# Mutating a nanobody against a carboxymuconolactone decarboxylase family protein

The target was a carboxymuconolactone decarboxylase family protein from Bacteroidota.

Target sequence: MNNNSLQTFVDEAPEVQKAYAEFIKSLIADKGLDNKTKQLIYIGMKMIADDERAVKMHVLMAKNTGATRDEVKTTVLLGLSVIGMKAVSKYLPLVLESFDEN

Starting nanobody, numbered sequentially along the chain: QVQLVESGGGLVQAGGSLRLSCAASGRISSINAMGWFRQAPGKERESVAAILFEFGLTHYADSVKGRFTISRDNSKNTVYLQMNSLKPEDTAVYYCAAGAGWEITEPSKYQYWGQGTQVTVSS

Modelled complex:
């Protein structure tokens, strides 16, 4: 969600938003995967959702948590079997450029 | 590059209120979180409040919960810290920070920092 849509959520459904924030806090704190792995998974999930802005942000987060260029590359390549050529024609260059710029 | 400029600090009596502002400029697209940290003389820097933009998740230190509120104005790329019912123990330099990560209470996970603004609460 971007911040404009989040303010509507807070204003129109404050109790639901509060519960959602606590749920997200629990997911972030869950220790089944380290933060690097969670960021790599989020790159994949946001690529499938076709959310370029989120993909770029999670590439930056993955790099900041120690992910290598190859790890980020492979994460995107796994999308080839899920969304086909879009994974490599759109997302592979987008992700590698984002990694290299930061 | 992201630049952060704090304002709104000052001297206030116990029980009073202040509102801190932090305006972000530059490559705003590279930040996913902003937060306020404070450091009193002789103490370690501590998280006060933070907001994770991606999910609208806010965090507050236990010592300020119910008294302080963090908010964001996305149109101005600015976060605010409304500080009510101030106590002498809130006296510190308050720093704005910005970064991309999910670890919003960890100062080492923030890439950008403001210069700090002094808050002094007299008894």
């Amino acid at each position: 969600m971007n911040n404009n849509s989040l303010q509507t959520f807070v204003d129109e459904a404050p109790e639901v938003q509060k519960a959602y924030a606590e749920f997200i806090k629990s997911l972030i704190a869950d220790k089944g995967l380290d933060n690097k792995t969670k960021q790599l998974i989020y790159i994949g999930m946001k690529m499938i959702a076709d959310d370029e802005r989120a993909v770029k942000m999670h590439v930056l987060m993955a790099k900041n948590t120690g992910a290598t260029r190859d790890e980020v590359k492979t994460t995107v390549l796994l999308g080839l079997s899920v969304i086909g050529m879009k994974a490599v024609s759109k997302y592979l260059p987008l992700v590698l450029e984002s990694f290299d710029e930061n | 590059q992201v630049q952060l400029v704090e304002s709104g600090g000052g001297l206030v009596q116990a029980g009073g209120s202040l509102r801190l502002s932090c305006a972000a400029s530059g490559r705003i697209s590279s930040i996913n979180a902003m937060g306020w940290f404070r450091q009193a003389p002789g103490k370690e820097r501590e998280s006060v409040a933070a907001i994770l933009f991606e999910f609208g998740l806010t965090h507050y230190a236990d010592s300020v919960k119910g008294r302080f509120t963090i908010s964001r104005d996305n149109s101005k790329n600015t976060v605010y810290l409304q500080m009510n019912s101030l106590k002498p123990e809130d006296t510190a330099v308050y720093y704005c920070a910005a970064g991309a990560g999910w670890e919003i209470t960890e100062p080492s996970k923030y890439q950008y920092w403001g210069q700090g603004t002094q808050v002094t609460v007299s008894s």

All structures and effects on binding here were computed, so they are plausible predictions rather than measurements.

## Round 1: S30T+F55N

Our model estimated that S30T+F55N greatly diminished binding. In the starting binder, Ser30 of CDR1 grazed target Met57 and Leu60, and Phe55 of CDR2 rested against target Ile24. The mutant could not be placed reliably on the target. A small polar amide may have been a poor substitute for the ring beside Ile24, but neither mutation was tested alone. The starting design was retained.

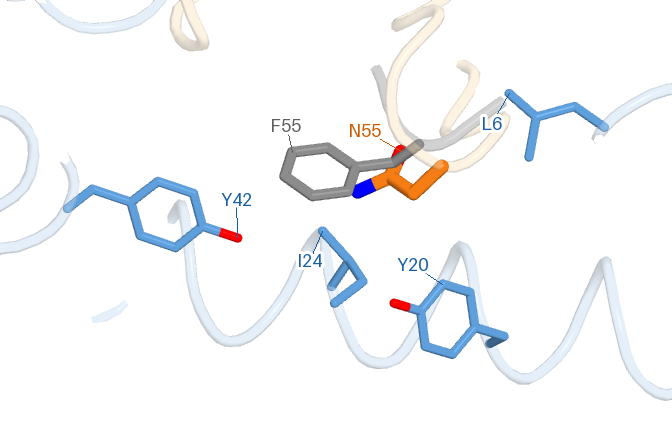
F55N, with the old side chain in gray, the new one in orange, and target Leu6, Tyr20, Ile24 and Tyr42 in blue. Here and below, any dashes link polar atoms that lie close in one sampled model; some don't hold up in repeat predictions, and the text doesn't count them.

## Round 2: E54D

Under E54D, predicted affinity hardly moved. Glu54 in CDR2 had touched and hydrogen-bonded to target His58, whereas the shorter Asp54 formed a salt bridge with target Arg53. One polar interaction apparently replaced another of similar worth, and Glu54 stayed.

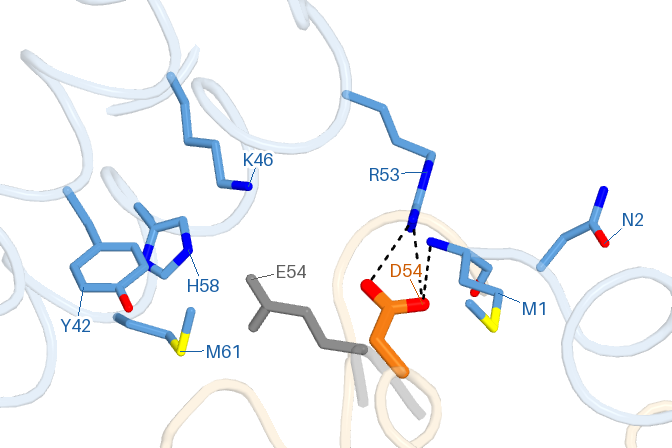
E54D with nearby target residues, including Arg53 and His58.

## Round 3: S30R

The prediction marked S30R as affinity-enhancing. Where serine had only skimmed the surface, binder Arg30 lay against target Leu60 and formed a salt bridge with target Glu101. Its CDR1 neighbour Arg27 also paired with Glu101 and hydrogen-bonded to the backbone of target Asn102. Arginine probably suited this site because its long stem could cover a leucine while its charged tip reached an acid. This became the best design so far.

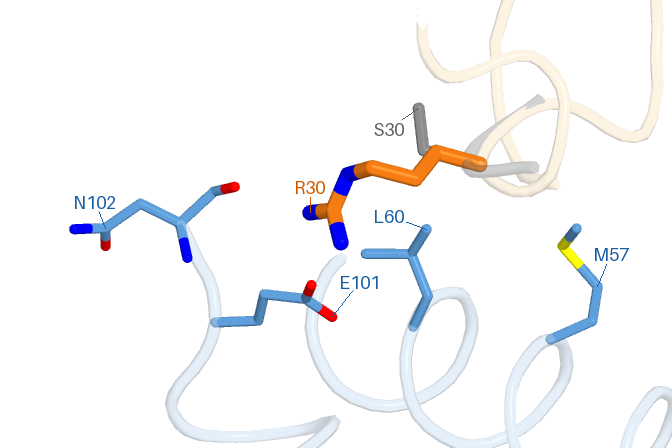
S30R with target Met57, Leu60, Glu101 and Asn102.

## Round 4: K109E

The computed effect of K109E on binding was negative. Lys109 in CDR3 had no consistent target contact at this stage, and Glu109 merely brushed target Asn35. The contacts did not explain the loss, although the charge reversal may have mattered. Lys109 was kept.

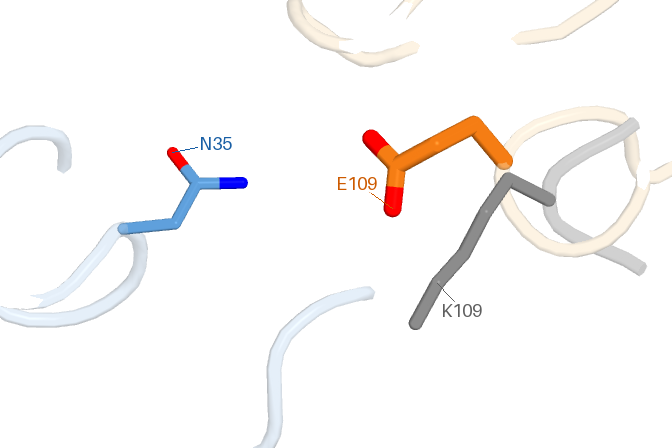
K109E beside target Asn35.

## Round 5: G101S

With G101S, the modelled association with the target seemed to improve. Gly101 in CDR3 had lightly touched target Met61, and serine added a faint contact with target Asn64. Elsewhere, binder Arg30 gained a hydrogen bond to the backbone of target Glu101, and framework Asn74 gained bonds to target Asn3 and Gln7, while binder Glu54 lost its bond to target His58. Serine, being less flexible than glycine, may have acted by steadying the loop. G101S was carried forward with S30R.

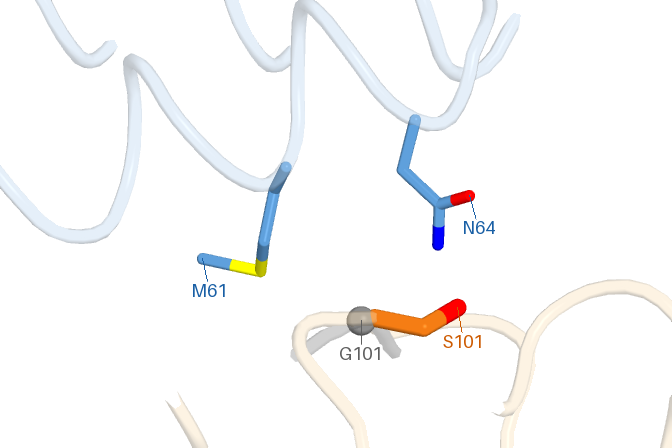
G101S with target Met61 and Asn64.

## Round 6: A100F

The A100F variant's affinity was estimated to be lower than that of the best design so far. Ala100 in CDR3 had sat against target Leu60, with its backbone hydrogen-bonded to target Asn64. Phenylalanine touched both residues but lost that bond, and CDR1 gave up some contact with target Glu101. The bulky ring probably shifted the binder out of a close fit, and it was not adopted.

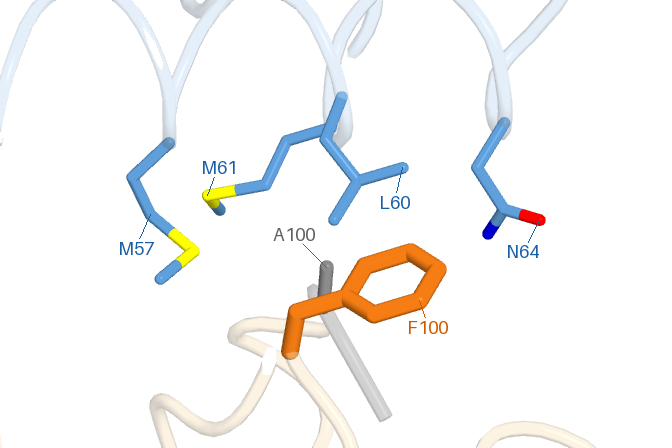
A100F with target Met57, Leu60, Met61 and Asn64.

## Round 7: S101G+E103L

Our model estimated that S101G+E103L weakened binding. In CDR3, Gly101 no longer reached target Asn64, and Leu103 stayed against target Asn35 without the hydrogen bond that glutamate had made. Framework Asn74 also lost the bonds gained in round 5. Undoing G101S could have accounted for the decline by itself, so the cost of E103L remained uncertain. Both mutations were dropped.

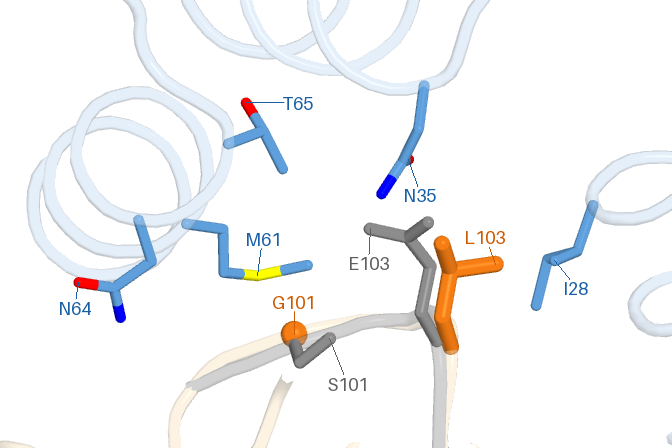
S101G+E103L with target Ile28, Asn35, Met61, Asn64 and Thr65.

## Round 8: W102L

Under W102L, predicted affinity moved downward. Trp102 in CDR3 had nestled among target Ile28, Lys38, Gln39, Tyr42, His58 and Met61, of which leucine reached only Ile28 and Met61. Hydrophobicity alone appeared insufficient at a site that could accommodate the broad indole ring. Trp102 stayed.

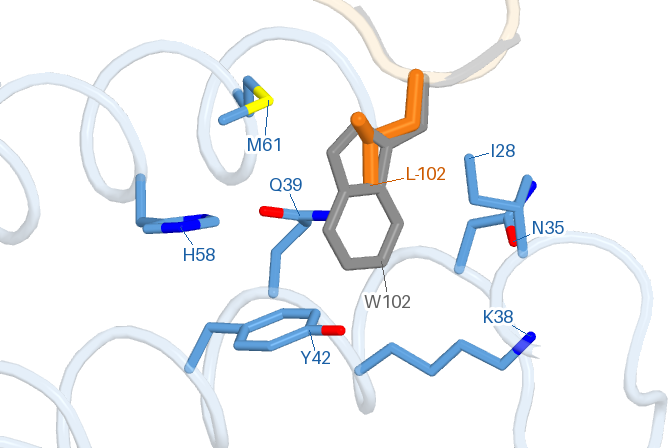
W102L with target Ile28, Asn35, Lys38, Gln39, Tyr42, His58 and Met61.

## Round 9: I31M

The prediction classed I31M as affinity-reducing. This CDR1 position exchanged a marginal contact with target Met57 for one with target Leu60. Next door, binder Arg30 gained hydrogen bonds to target Ser98 but lost its bond to the backbone of target Glu101, against which binder Arg27 also stopped resting. Ile31 may therefore have helped position the arginines, and it was retained.

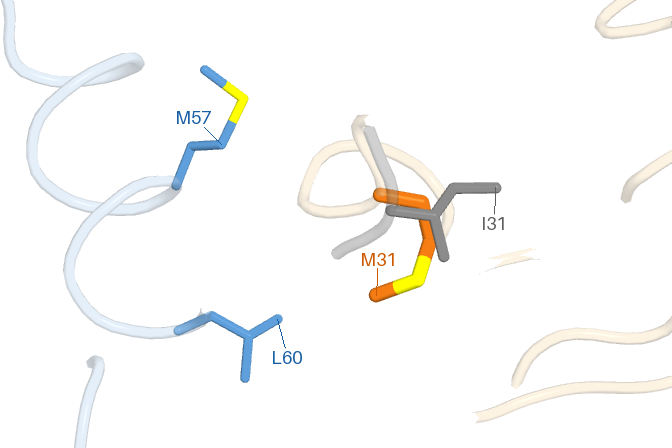
I31M with target Met57 and Leu60.

## Round 10: L57Y

The predicted effect of L57Y on binding was neutral. Leu57 in CDR2 had leaned on target Ile24 and Lys25, while tyrosine met Lys25 and Ile28. Trading one isoleucine for another along the target helix apparently offered no net benefit, so Leu57 remained.

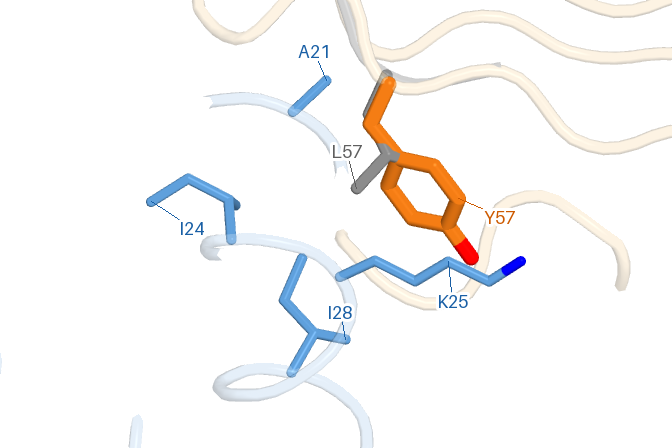
L57Y with target Ala21, Ile24, Lys25 and Ile28.

## Round 11: L52I

With L52I, the computed association seemed to hold. Both isomers made only glancing contact with target Ile28, which suggested that branching at this CDR2 position mattered little. The best design so far was unchanged.

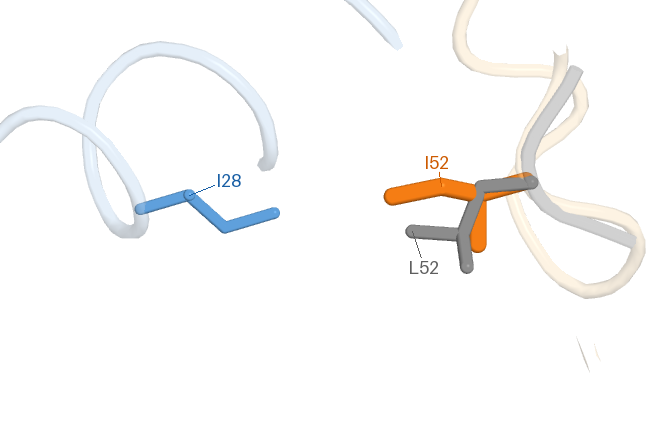
L52I beside target Ile28.

## Round 12: N32D

The N32D variant's affinity was estimated to be close to that of the best design so far. Asp32 in CDR1 kept asparagine's contact with target Met57 and added target Met61. Binder Glu54 regained its hydrogen bond to target His58, while framework Asn74 lost a backbone bond to target Asn3. These small shifts may have cancelled out, and Asn32 was kept.

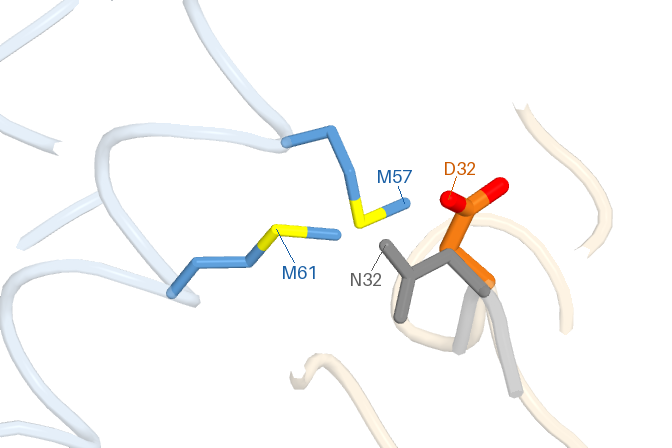
N32D with target Met57 and Met61.

## Round 13: F55Y+G56Y

Our model estimated that F55Y+G56Y boosted binding. In CDR2, Tyr55 behaved as phenylalanine had, lying against target Tyr20 and Ile24 with a backbone hydrogen bond to target Gln17. Binder Gly56 had scarcely reached target Gln17 and Ala21, but Tyr56 extended to target Val10. That new hydrophobic contact was the likelier source of the gain, although the mutations arrived together. Both entered the best design so far.

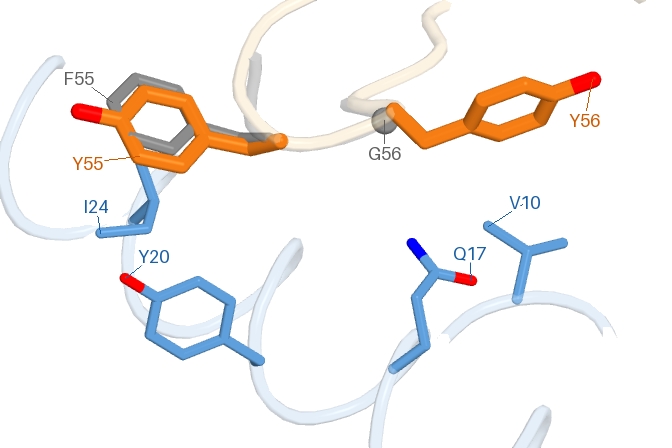
F55Y+G56Y with target Val10, Gln17, Tyr20 and Ile24.

## Round 14: Y55K

Under Y55K, modelled affinity fell. Binder Lys55 still touched target Ile24 but lost the contact with target Tyr20 and the backbone bond to target Gln17. A flexible, charged chain presumably covered this hydrophobic patch less well than a ring, consistent with the result for the pair containing F55N. Tyr55 was retained.

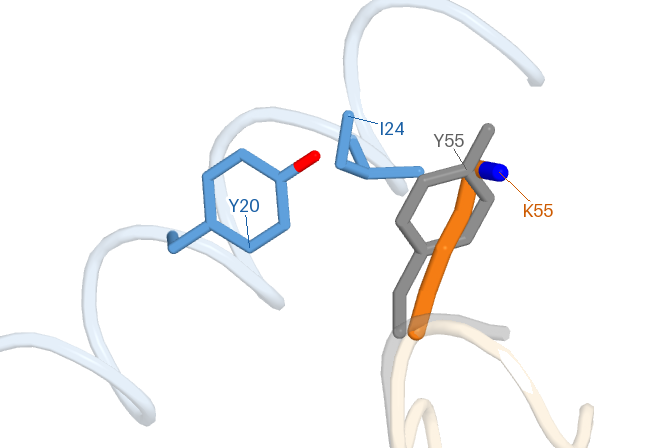
Y55K with target Tyr20 and Ile24.

## Round 15: R27K

The prediction labelled R27K affinity-neutral. Lys27 in CDR1 preserved the salt bridge to target Glu101, suggesting that positive charge mattered more here than the shape of the group carrying it. Arg27 stayed.

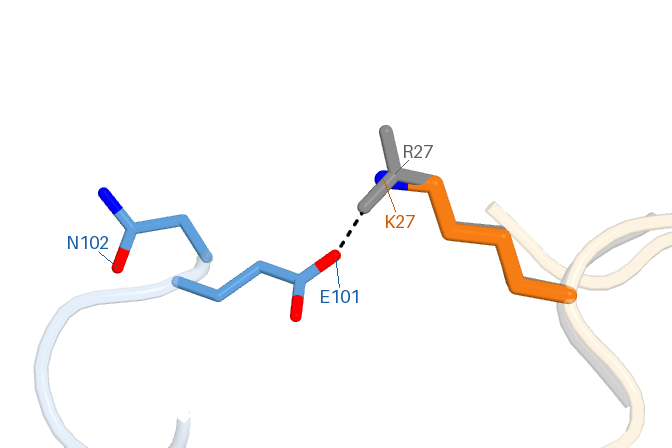
R27K with target Glu101 and Asn102.

## Round 16: N32D+Y55F

The computed effect of N32D+Y55F on binding was neutral. Binder Asp32 again added contact with target Met61, and binder Phe55 remained against target Tyr20 and Ile24, though without the backbone bond to Gln17. Since N32D alone had been neutral earlier, the hydroxyl of Tyr55 looked dispensable, which pointed indirectly to Tyr56 as the source of the gain in round 13. Neither mutation was carried forward.

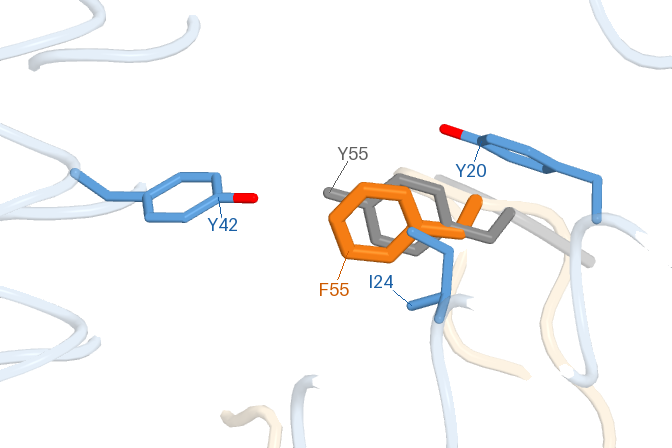
Y55F with target Tyr20, Ile24 and Tyr42.

## Round 17: S29K+S101D

With S29K+S101D, the predicted association seemed to deteriorate sharply. In CDR1, Ser29 had brushed target Met57, and Lys29 made equally faint contact with target Leu60 and Glu101. In CDR3, Asp101 left target Met61 and Asn64 to hydrogen-bond with target Asn35, which lost its bond to binder Glu103. Binder Arg27 also lost its salt bridge, and binder Arg30 its contact with target Leu60.

Each new charge sat near like charges in its own loop and may have disturbed them, but the two effects could not be separated. The pair was discarded.

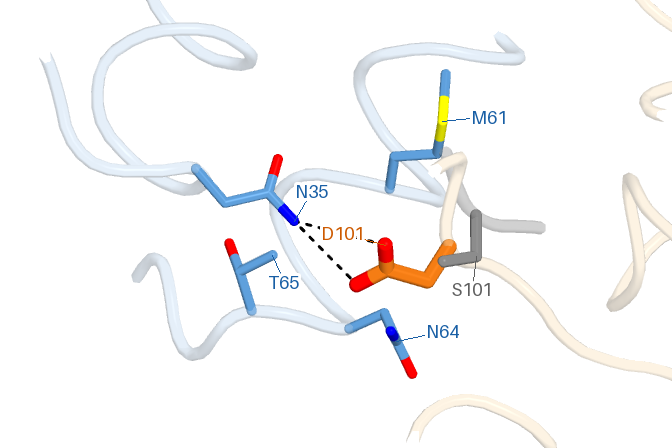
S101D with target Asn35, Met61, Asn64 and Thr65.

## Round 18: W102I

The W102I variant's affinity was estimated to be below that of the best design so far. Binder Ile102 met target Ile28, Asn35 and Met61 but gave up tryptophan's contacts with target Lys38, Gln39, Tyr42 and His58. As with leucine, the aliphatic side chain seemed too small for the site, and Trp102 remained.

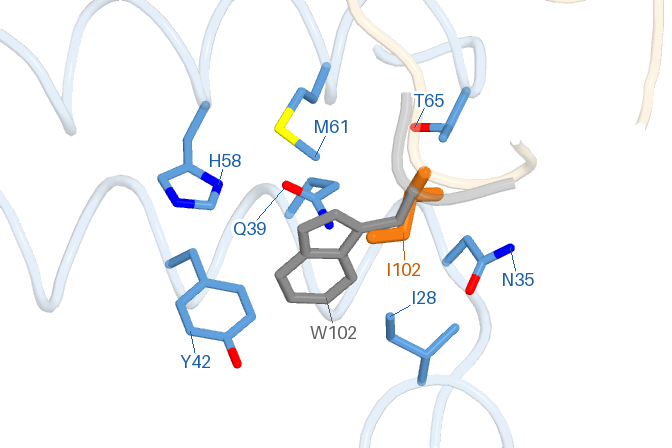
W102I with target Ile28, Asn35, Gln39, Tyr42, His58, Met61 and Thr65.

## Round 19: A100F

Our model estimated that A100F, now in a binder carrying Tyr55 and Tyr56, greatly diminished binding. The ring touched target Leu60, Met61 and Asn64, but alanine's backbone hydrogen bond to Asn64 vanished again. Binder Lys109 also lost its backbone bond to Asn64, and binder Arg30 its bond to the backbone of target Glu101. In both backgrounds, added bulk apparently cost more in hydrogen bonds than it returned in contact. Ala100 was kept.

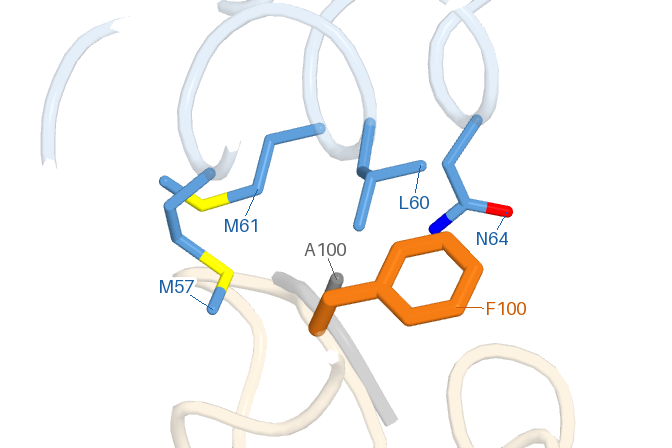
A100F among target Met57, Leu60, Met61 and Asn64.

## The final design and what the target favored

The best design overall was S30R+F55Y+G56Y+G101S, reached in round 13. It was predicted to bind far better than the starting nanobody, and its interface was modelled with confidence.

Final sequence: QVQLVESGGGLVQAGGSLRLSCAASGRISRINAMGWFRQAPGKERESVAAILFEYYLTHYADSVKGRFTISRDNSKNTVYLQMNSLKPEDTAVYYCAAGASWEITEPSKYQYWGQGTQVTVSS

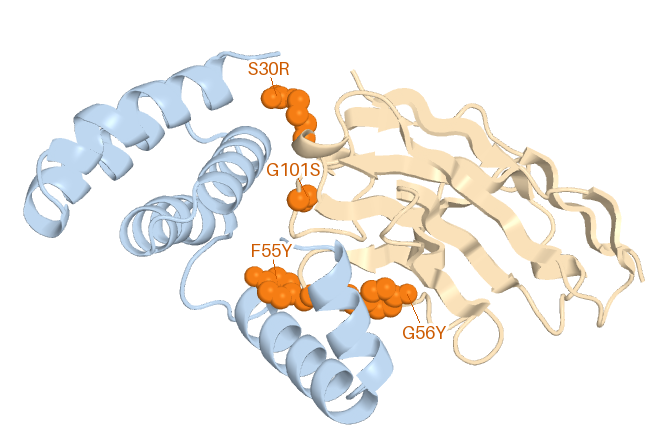
The whole final complex, with the target in pale blue, the binder in pale orange, and side chains that differ from the start as orange spheres.

In the binder's CDR3, the predictions favored a large aromatic at position 102, where tryptophan spanned target Ile28, Lys38, Gln39, Tyr42, His58 and Met61. Beside it they favored small residues: alanine at 100, whose backbone bonded to target Asn64, and serine over glycine at 101. Binder Glu103 added a hydrogen bond to target Asn35, and binder Lys109 and Gln111 bonded to target Asn64.

In CDR1, they favored positive charge facing target Glu101, with arginine at position 30 and either arginine or lysine at 27. In CDR2, they favored phenylalanine or tyrosine at 55 against target Tyr20 and Ile24, and probably tyrosine at 56 to reach target Val10. Binder positions 32, 52, 54 and 57 tolerated the mutations tried without benefiting.

The predictions argued against smaller aliphatic residues at binder position 102, a bulky ring at 100, lysine at 55, methionine at 31 and glutamate at 109. They also disfavored S101G+E103L and, strongly, S30T+F55N and S29K+S101D, each judged as a pair.